Researcher: The binder covers one face of a β-sheet, and the loops at its edge, on S-adenosylmethionine decarboxylase proenzyme from Bacillales.

The target sequence is: MDLKNLALGRHVLIEYYGCTTEIIENNGLIEQYMREAADHAGARVVESVFHHFNPYGVSGAVIIAESHLTIHTWPEYDFASVDVYTCGDEVDPSKAADYLSVKLQAKKTELMEIPRGIAGKIKQFANQRDNKKPEKIEMEKSEG

The starting design, a helical minibinder of 68 residues, is: GVQALIEELKEMTKDEGPDEEDLAQLEELVRKVWNKLGGNGEPAKDALILEIAASFFSAYLMNKRMNQ

Structure prediction before any mutation:
């Protein structure tokens, strides 16, 4: 956790290795666990859509009030890839990640978090709109 | 409507070389997402449907590649 760089959102990418095959090939269970993970993170679920690609795994999305969670599973490798993108201080994506580690019975979990909309940078460049800088700084929306 | 989204996803993924069976999966996927999210031709809704379908279909193509 890094509270020193406040951001508008948190984007957590998780790799789940050694998951239980019968769980991650099951479209209904995966949808259930993903919606529960969103609730556990404190997010308000708006809608979800999940699809089982026969003979392969499950792909799914949970739409929450201001962002989303997604999952793709590879039962043939006992692997699931999840991303959790949340906004607001009351939503904690790490809780969703931890919940899923337990429910998918992952033997190993790897996580990377990317802050989105770093407050200092947003304020810095918003303040520059009235002061045309002598050196050109082209702040593009490519970070988006 | 839904057929336009199917054609757009086909165009978006053409360089990945989907075969006839892949394209059948693509069509089934887009129709499922359209029905689940209540597709109605609204541009914002169509964009969300396409984004979700594209994400799912890309995962499908990657899975197929890894299993070959």

What does that surface offer?

Modeller: The target's strands present hydrophobic Val49 and Ile63, the small residues Ser59, Gly60 and Ala61, acidic Glu47, and His51, His68 and His72. Its loops add Phe53, Tyr56, Glu76 and Tyr77. The binder lays its second and third helices across them. Every structure and binding effect here is inferred by computation, not observed.

Researcher: Each mutant is compared with the parent sequence, meaning the best design so far. What does Phe57→Leu do in the binder's third helix?

Modeller: It is predicted to be tolerated, with no real change. Either side chain only grazes target Phe53, which suggests the ring contributes little. Binder Leu29 loses its own contact with that residue. The parent sequence keeps Phe57.

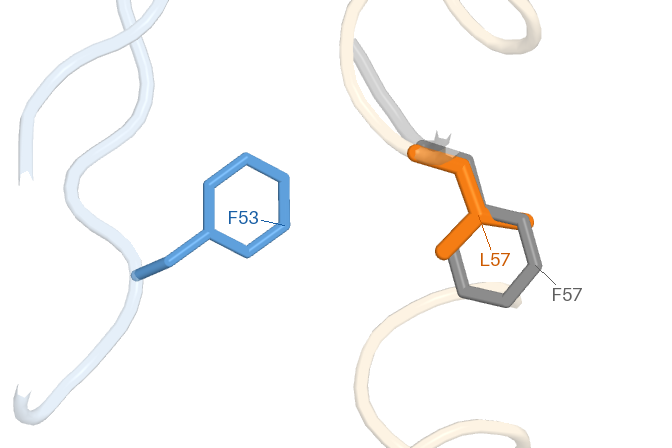
Phe57→Leu beside target Phe53, with the old side chain gray, the new one orange and the target blue. Only one of the repeated predictions is pictured each time, with dashes for its possible hydrogen bonds; the text follows the consensus of the predictions, so the two can differ.

Researcher: And its neighbour, Phe56→Tyr?

Modeller: That edit is predicted to be damaging. Binder Phe56 lies against target Val49, Phe53, Ser59, Gly60 and Ala61, where small residues leave room for a flat ring. The mutant cannot be placed reliably on the target, so its contacts offer no explanation.

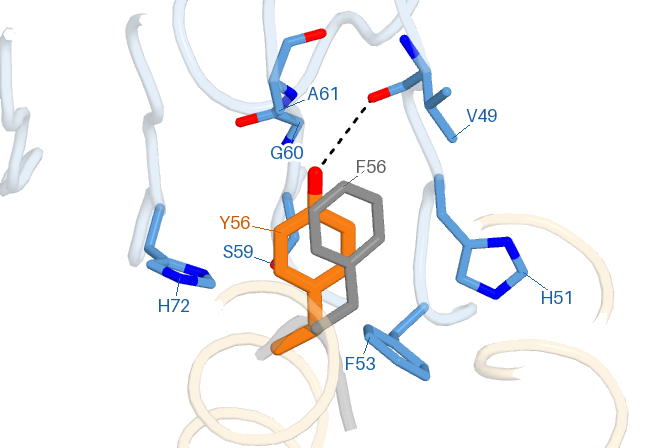
Phe56→Tyr with target Val49, Phe53, Ser59, Gly60 and Ala61.

Researcher: What about Met66→Phe, near the end of that helix?

Modeller: The prediction is that it is tolerated, without a gain. Methionine and phenylalanine both rest on target Tyr77, and a ring apparently serves no better than a flexible chain. Met66 stays.

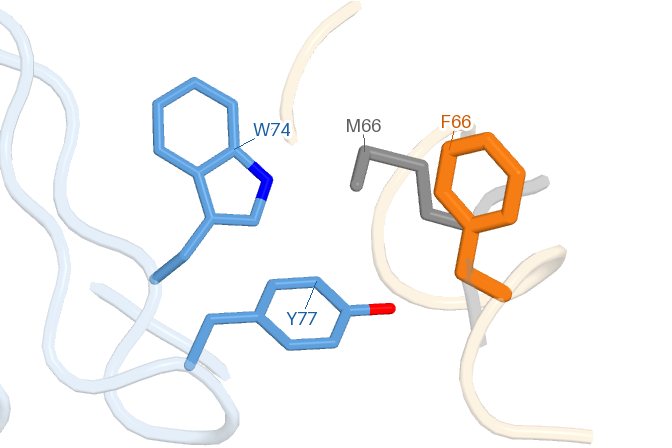
Met66→Phe near target Trp74 and Tyr77.

Researcher: How does Phe56→Ile fare?

Modeller: Isoleucine is predicted to be damaging. It is still hydrophobic, but branches close to the backbone and may be unable to cover the sheet as the ring does. That is conjecture, since this mutant has no dependable modelled position on the target.

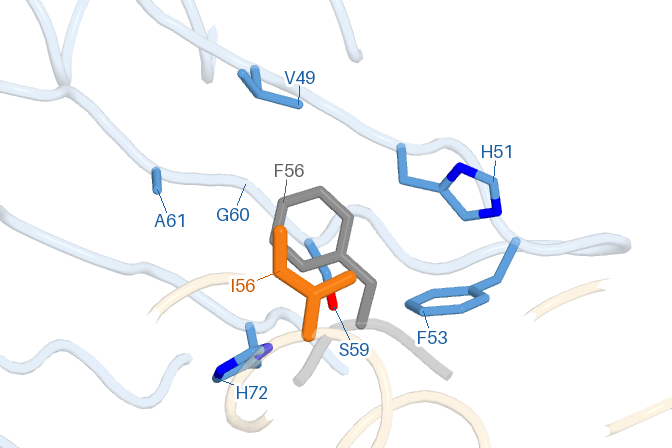
Phe56→Ile among target Val49, Phe53, Ser59, Gly60 and Ala61.

Researcher: What happens with Ser55→Asp, also in the third helix?

Modeller: This edit is predicted to be advantageous, and it enters the parent sequence. Serine hydrogen-bonds to target His72; aspartate keeps the bond and also packs against the histidine. A carboxylate is a good acceptor for a histidine NH, which may explain the gain.

Elsewhere, binder Gln25 gains a hydrogen bond to target His51, and binder Ile52 meets target Ala61. Binder Phe56 leaves target Phe53, while binder Tyr60 and Asn63 stop packing against target Tyr56.

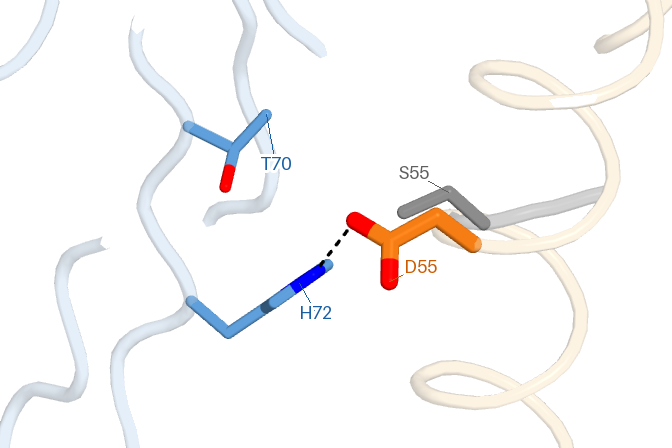
Ser55→Asp beside target Thr70 and His72.

Researcher: And Asp55→Gln at the same position?

Modeller: It is predicted to be damaging, so Asp55 stays. Glutamine hydrogen-bonds to both target Thr70 and His72, but no longer packs against the histidine. Binder Leu48 reaches target Ile63, while binder Phe56 loses target Ala61. An added hydrogen bond seemingly cannot replace the fit of a short, charged side chain.

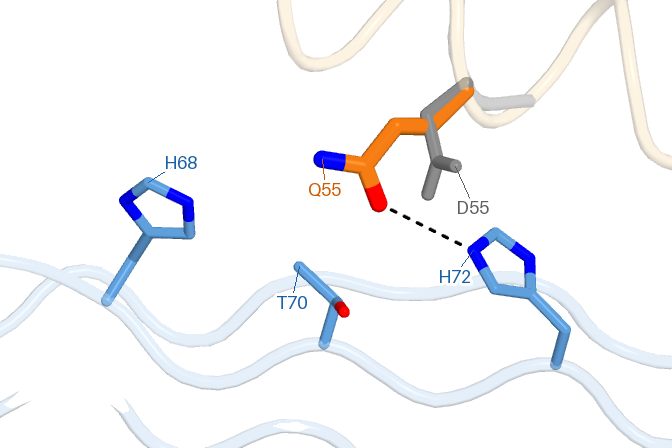
Asp55→Gln with target His68, Thr70 and His72.

Researcher: In the second helix, what does Gln25→Met do?

Modeller: Methionine is predicted to be advantageous and is carried forward. The glutamine's hydrogen bond to target His51 gives way to packing against target Phe53, and binder Leu48 picks up target Ile63. Covering an aromatic ring is plausibly worth more here than a polar bond that water can also supply.

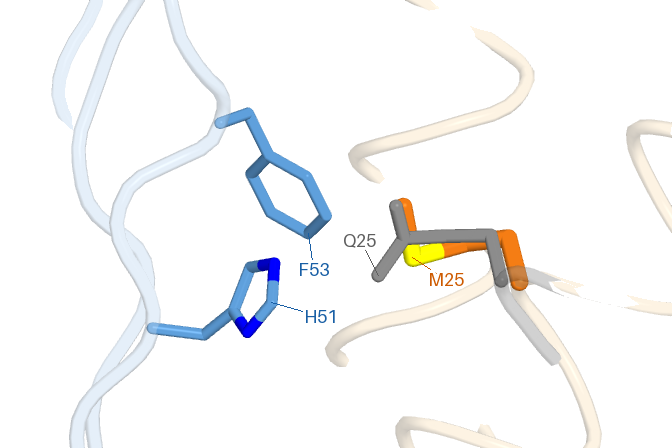
Gln25→Met near target His51 and Phe53.

Researcher: One turn along, how about Leu29→Thr?

Modeller: That is predicted to be severely damaging. Leucine sits against target His51 and Phe53, whereas the shorter, more polar threonine hardly reaches either, probably leaving a gap. Binder Lys32 also loses target Val49, and renewed contact between binder Phe56 and target Phe53 does not rescue the mutant.

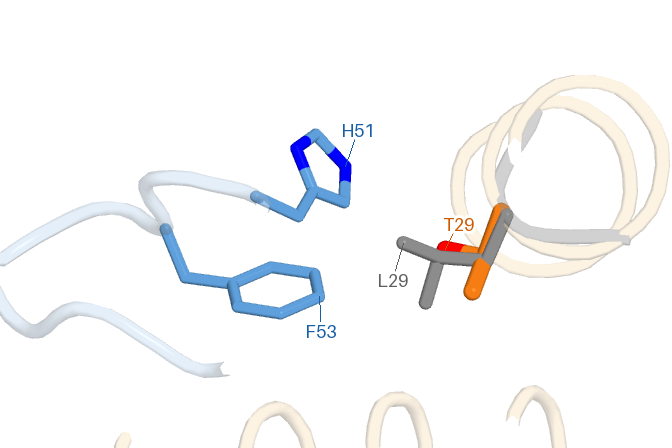
Leu29→Thr beside target His51 and Phe53.

Researcher: What about Lys36→Tyr, further along that helix?

Modeller: A strongly damaging effect is predicted. Lysine lies along target Glu47, Ser48 and Val49 and forms a salt bridge with the glutamate. Of these, tyrosine touches only Val49. The hydrogen bonds from binder Lys32 to target His51 and from binder Glu51 to target His68 also disappear. The lost charge pair is a likely cause, though this mutant cannot separate it from the other losses.

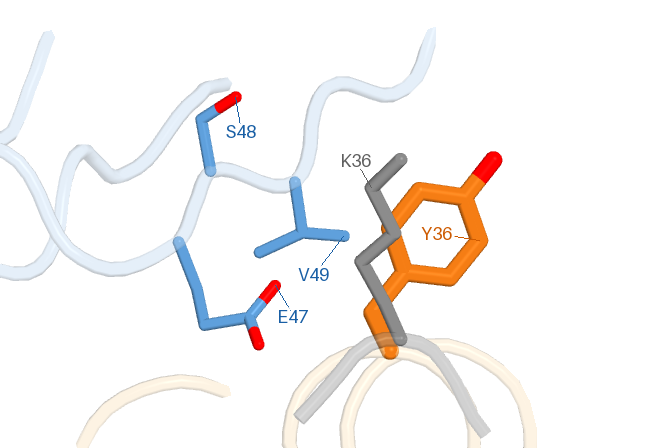
Lys36→Tyr with target Glu47, Ser48 and Val49.

Researcher: Back in the third helix, what does Asp55→Thr give?

Modeller: Threonine is predicted to be very damaging. It still touches target His72 but makes no hydrogen bond to it, and a new contact between binder Met62 and target Trp74 does not compensate. Serine, aspartate and glutamine all make that bond, so its absence may explain why the cost is so large.

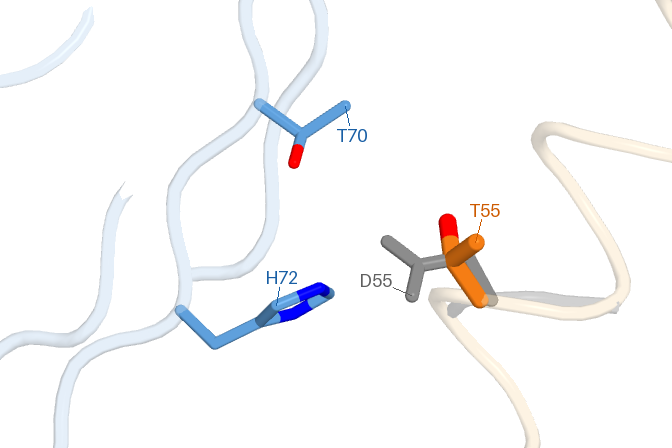
Asp55→Thr near target Thr70 and His72.

Researcher: And Leu29→Gln?

Modeller: This too is predicted to be highly damaging. Glutamine reaches target His51 but gives up leucine's contact with target Phe53. Length alone seems insufficient, as a polar amide is a poor substitute for hydrocarbon beside that ring.

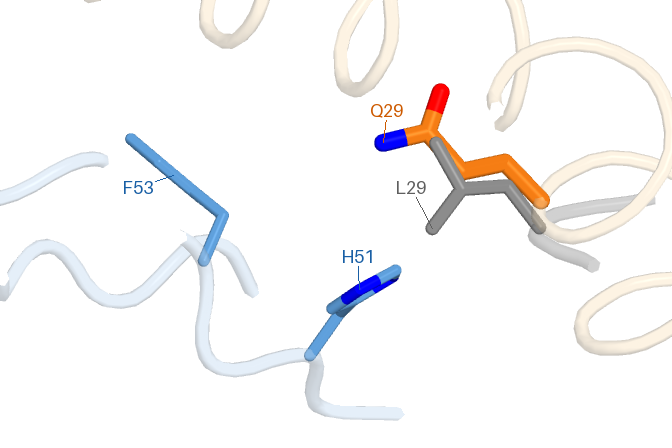
Leu29→Gln with target His51 and Phe53.

Researcher: How does Asn63→Arg fare, late in the third helix?

Modeller: It is predicted to be advantageous, and the parent sequence takes it up. Asparagine by now only brushes target Tyr56, Trp74 and Glu76. Arginine forms a salt bridge with target Glu76, lies against target Trp74 and hydrogen-bonds to the backbone of target Thr73. Its length appears to close the distance and bring a positive charge to an acidic partner.

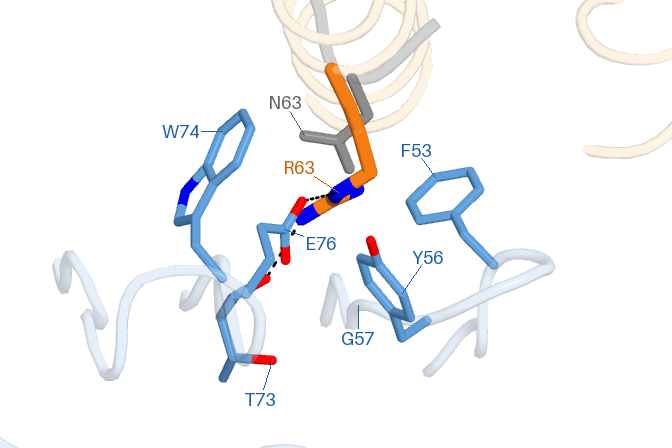
Asn63→Arg among target Tyr56, Thr73, Trp74 and Glu76.

Researcher: What does Phe56→Met do in this parent sequence?

Modeller: The edit is predicted to be damaging. Phenylalanine now covers target Val49, His51, Ser59 and Gly60, and methionine keeps all but His51. Binder Leu37 shifts from target Glu47 to Val49, and binder Ile52 gains target Ile63. A flexible chain probably fills the site less well than a broad, rigid ring.

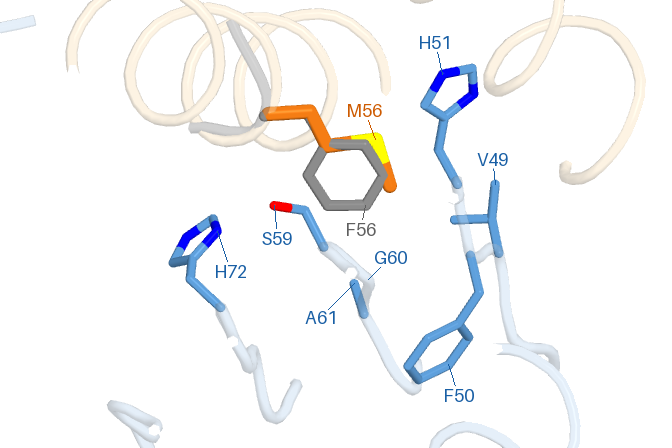
Phe56→Met with target Val49, His51, Ser59 and Gly60.

Researcher: What about Leu29→Ile?

Modeller: Leucine's isomer is predicted to be damaging. It holds on to target Phe53 but loses target His51. The penalty is smaller than for threonine or glutamine, which suggests that hydrophobic contact with the phenylalanine matters most, and that leucine's shape lets it reach the histidine as well.

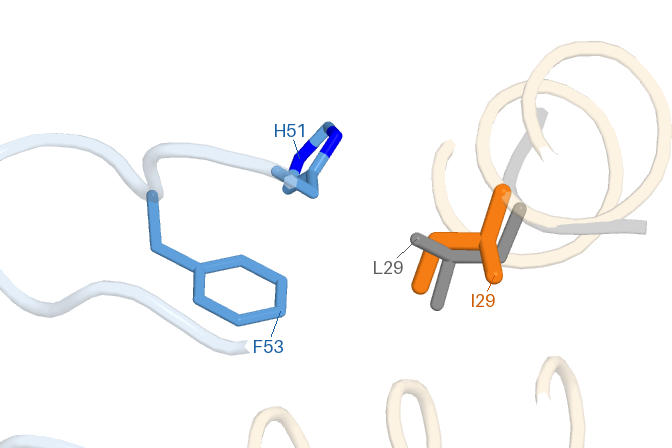
Leu29→Ile near target His51 and Phe53.

Researcher: And Phe56→Leu?

Modeller: Here the edit is predicted to be severely damaging. Of the ring's partners, leucine retains only target Ser59. Binder Met25 and Leu29 both come off target Phe53, and binder Asp55 stops packing against target His72. New contacts from binder Ile52 to target Ile63, and from binder Arg63 to target Phe53 and Gly57, do not make up for this. Underfilling the central site seems to unsettle both helices.

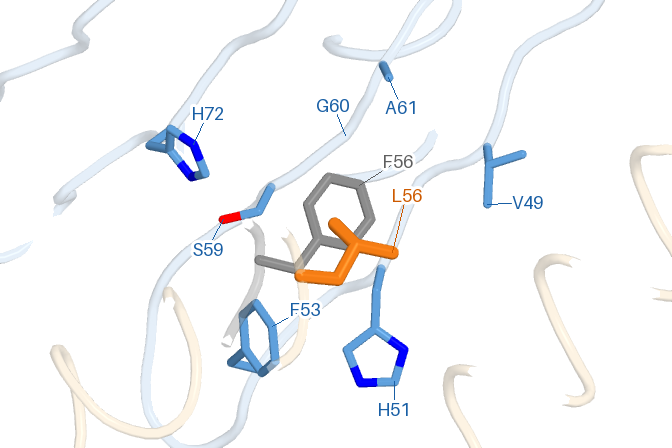
Phe56→Leu among target Val49, His51, Phe53, Ser59, Gly60 and His72.

Researcher: What happens with Ile52→Leu, a turn earlier in the third helix?

Modeller: It is predicted to be tolerated, leaving the design about level. Both isomers touch target Ala61, so the branching seems less important here, although binder Leu37 loses target Ile63. The parent sequence keeps Ile52.

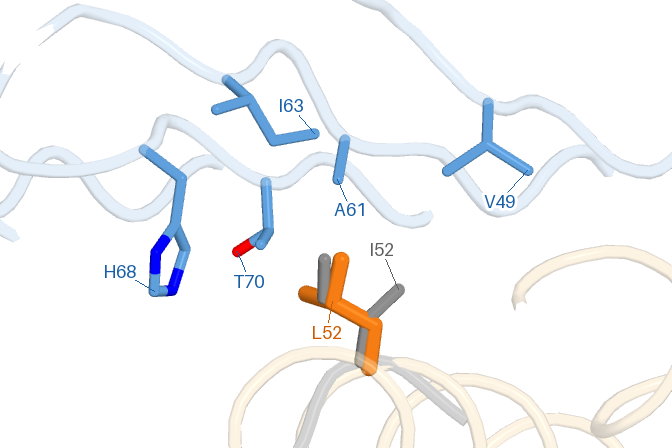
Ile52→Leu with target Val49, Ala61, Ile63, His68 and Thr70.

Researcher: How does Phe56→Tyr fare now that the parent sequence has Met25, Asp55 and Arg63?

Modeller: Again it is predicted to be damaging. Tyrosine keeps the packing against target His51, Ser59 and Gly60, and hydrogen-bonds to the backbone of target Val49 and Ala61. However, it no longer packs against that valine, and binder Leu37 loses target Ile63. The new bonds may not repay the cost of taking a hydroxyl out of water and fitting it against the sheet.

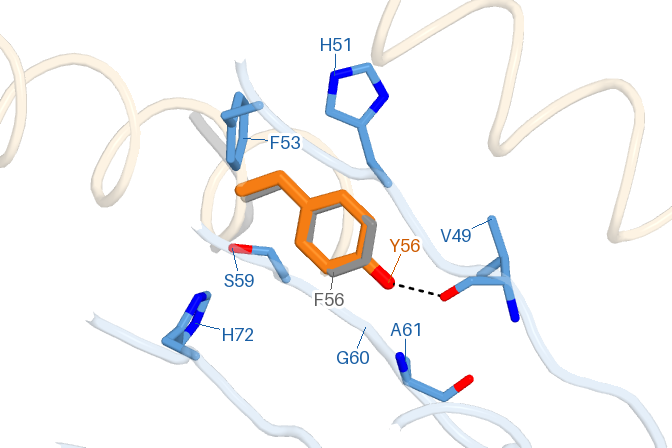
Phe56→Tyr beside target Val49, His51, Ser59, Gly60 and Ala61.

Researcher: And Met66→Phe in the same background?

Modeller: As before, it is predicted to be tolerated and essentially neutral, so it is not adopted. Either residue leans on target Tyr77. Binder Asn67 gains hydrogen bonds to target Glu76 and Tyr77, and binder Glu28 touches target His51, while binder Leu37 loses target Ile63. The contacts do not explain why these additions bring no benefit.

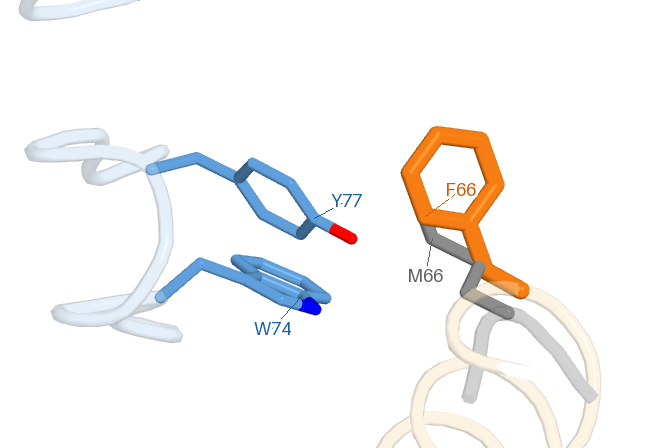
Met66→Phe beside target Trp74 and Tyr77.

Researcher: Which design comes out best overall?

Modeller: The one carrying Gln25→Met, Ser55→Asp and Asn63→Arg. Together these edits are predicted to be strongly advantageous over the start, and the interface is modelled with confidence.

Its sequence is: GVQALIEELKEMTKDEGPDEEDLAMLEELVRKVWNKLGGNGEPAKDALILEIAADFFSAYLMRKRMNQ

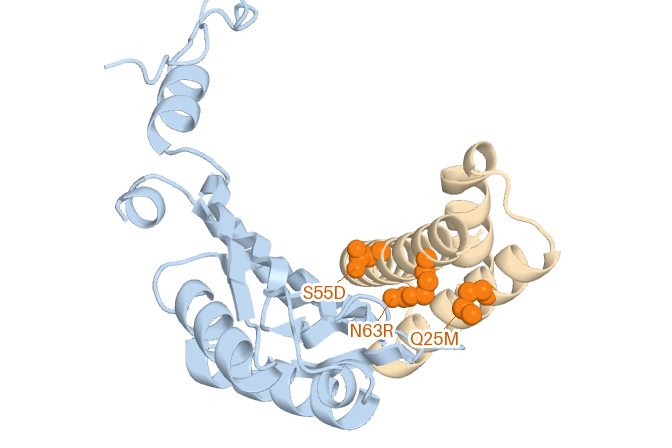
The final complex, with the target pale blue, the binder pale orange, and binder Met25, Asp55 and Arg63 as orange spheres.

Researcher: So what does this target want from a binder?

Modeller: The predictions favor a hydrophobic centre with well-matched polar partners around it. At the centre, they favor phenylalanine at binder position 56, over target Val49, His51, Ser59 and Gly60. Beside it they favor leucine at 29, spanning target His51 and Phe53, and methionine at 25, also against target Phe53. Around these, they favor aspartate at 55 for target His72, lysine at 36 for target Glu47, and arginine at 63 for target Glu76 and Trp74. Binder positions 52, 57 and 66 accept the hydrophobic swaps tried, without gain.

They argue against an aliphatic side chain or an added hydroxyl at 56, polar or β-branched residues at 29, glutamine or threonine in place of Asp55, and tyrosine in place of Lys36. Extra hydrogen bonds alone do not ensure better predicted binding, especially when they cost close packing.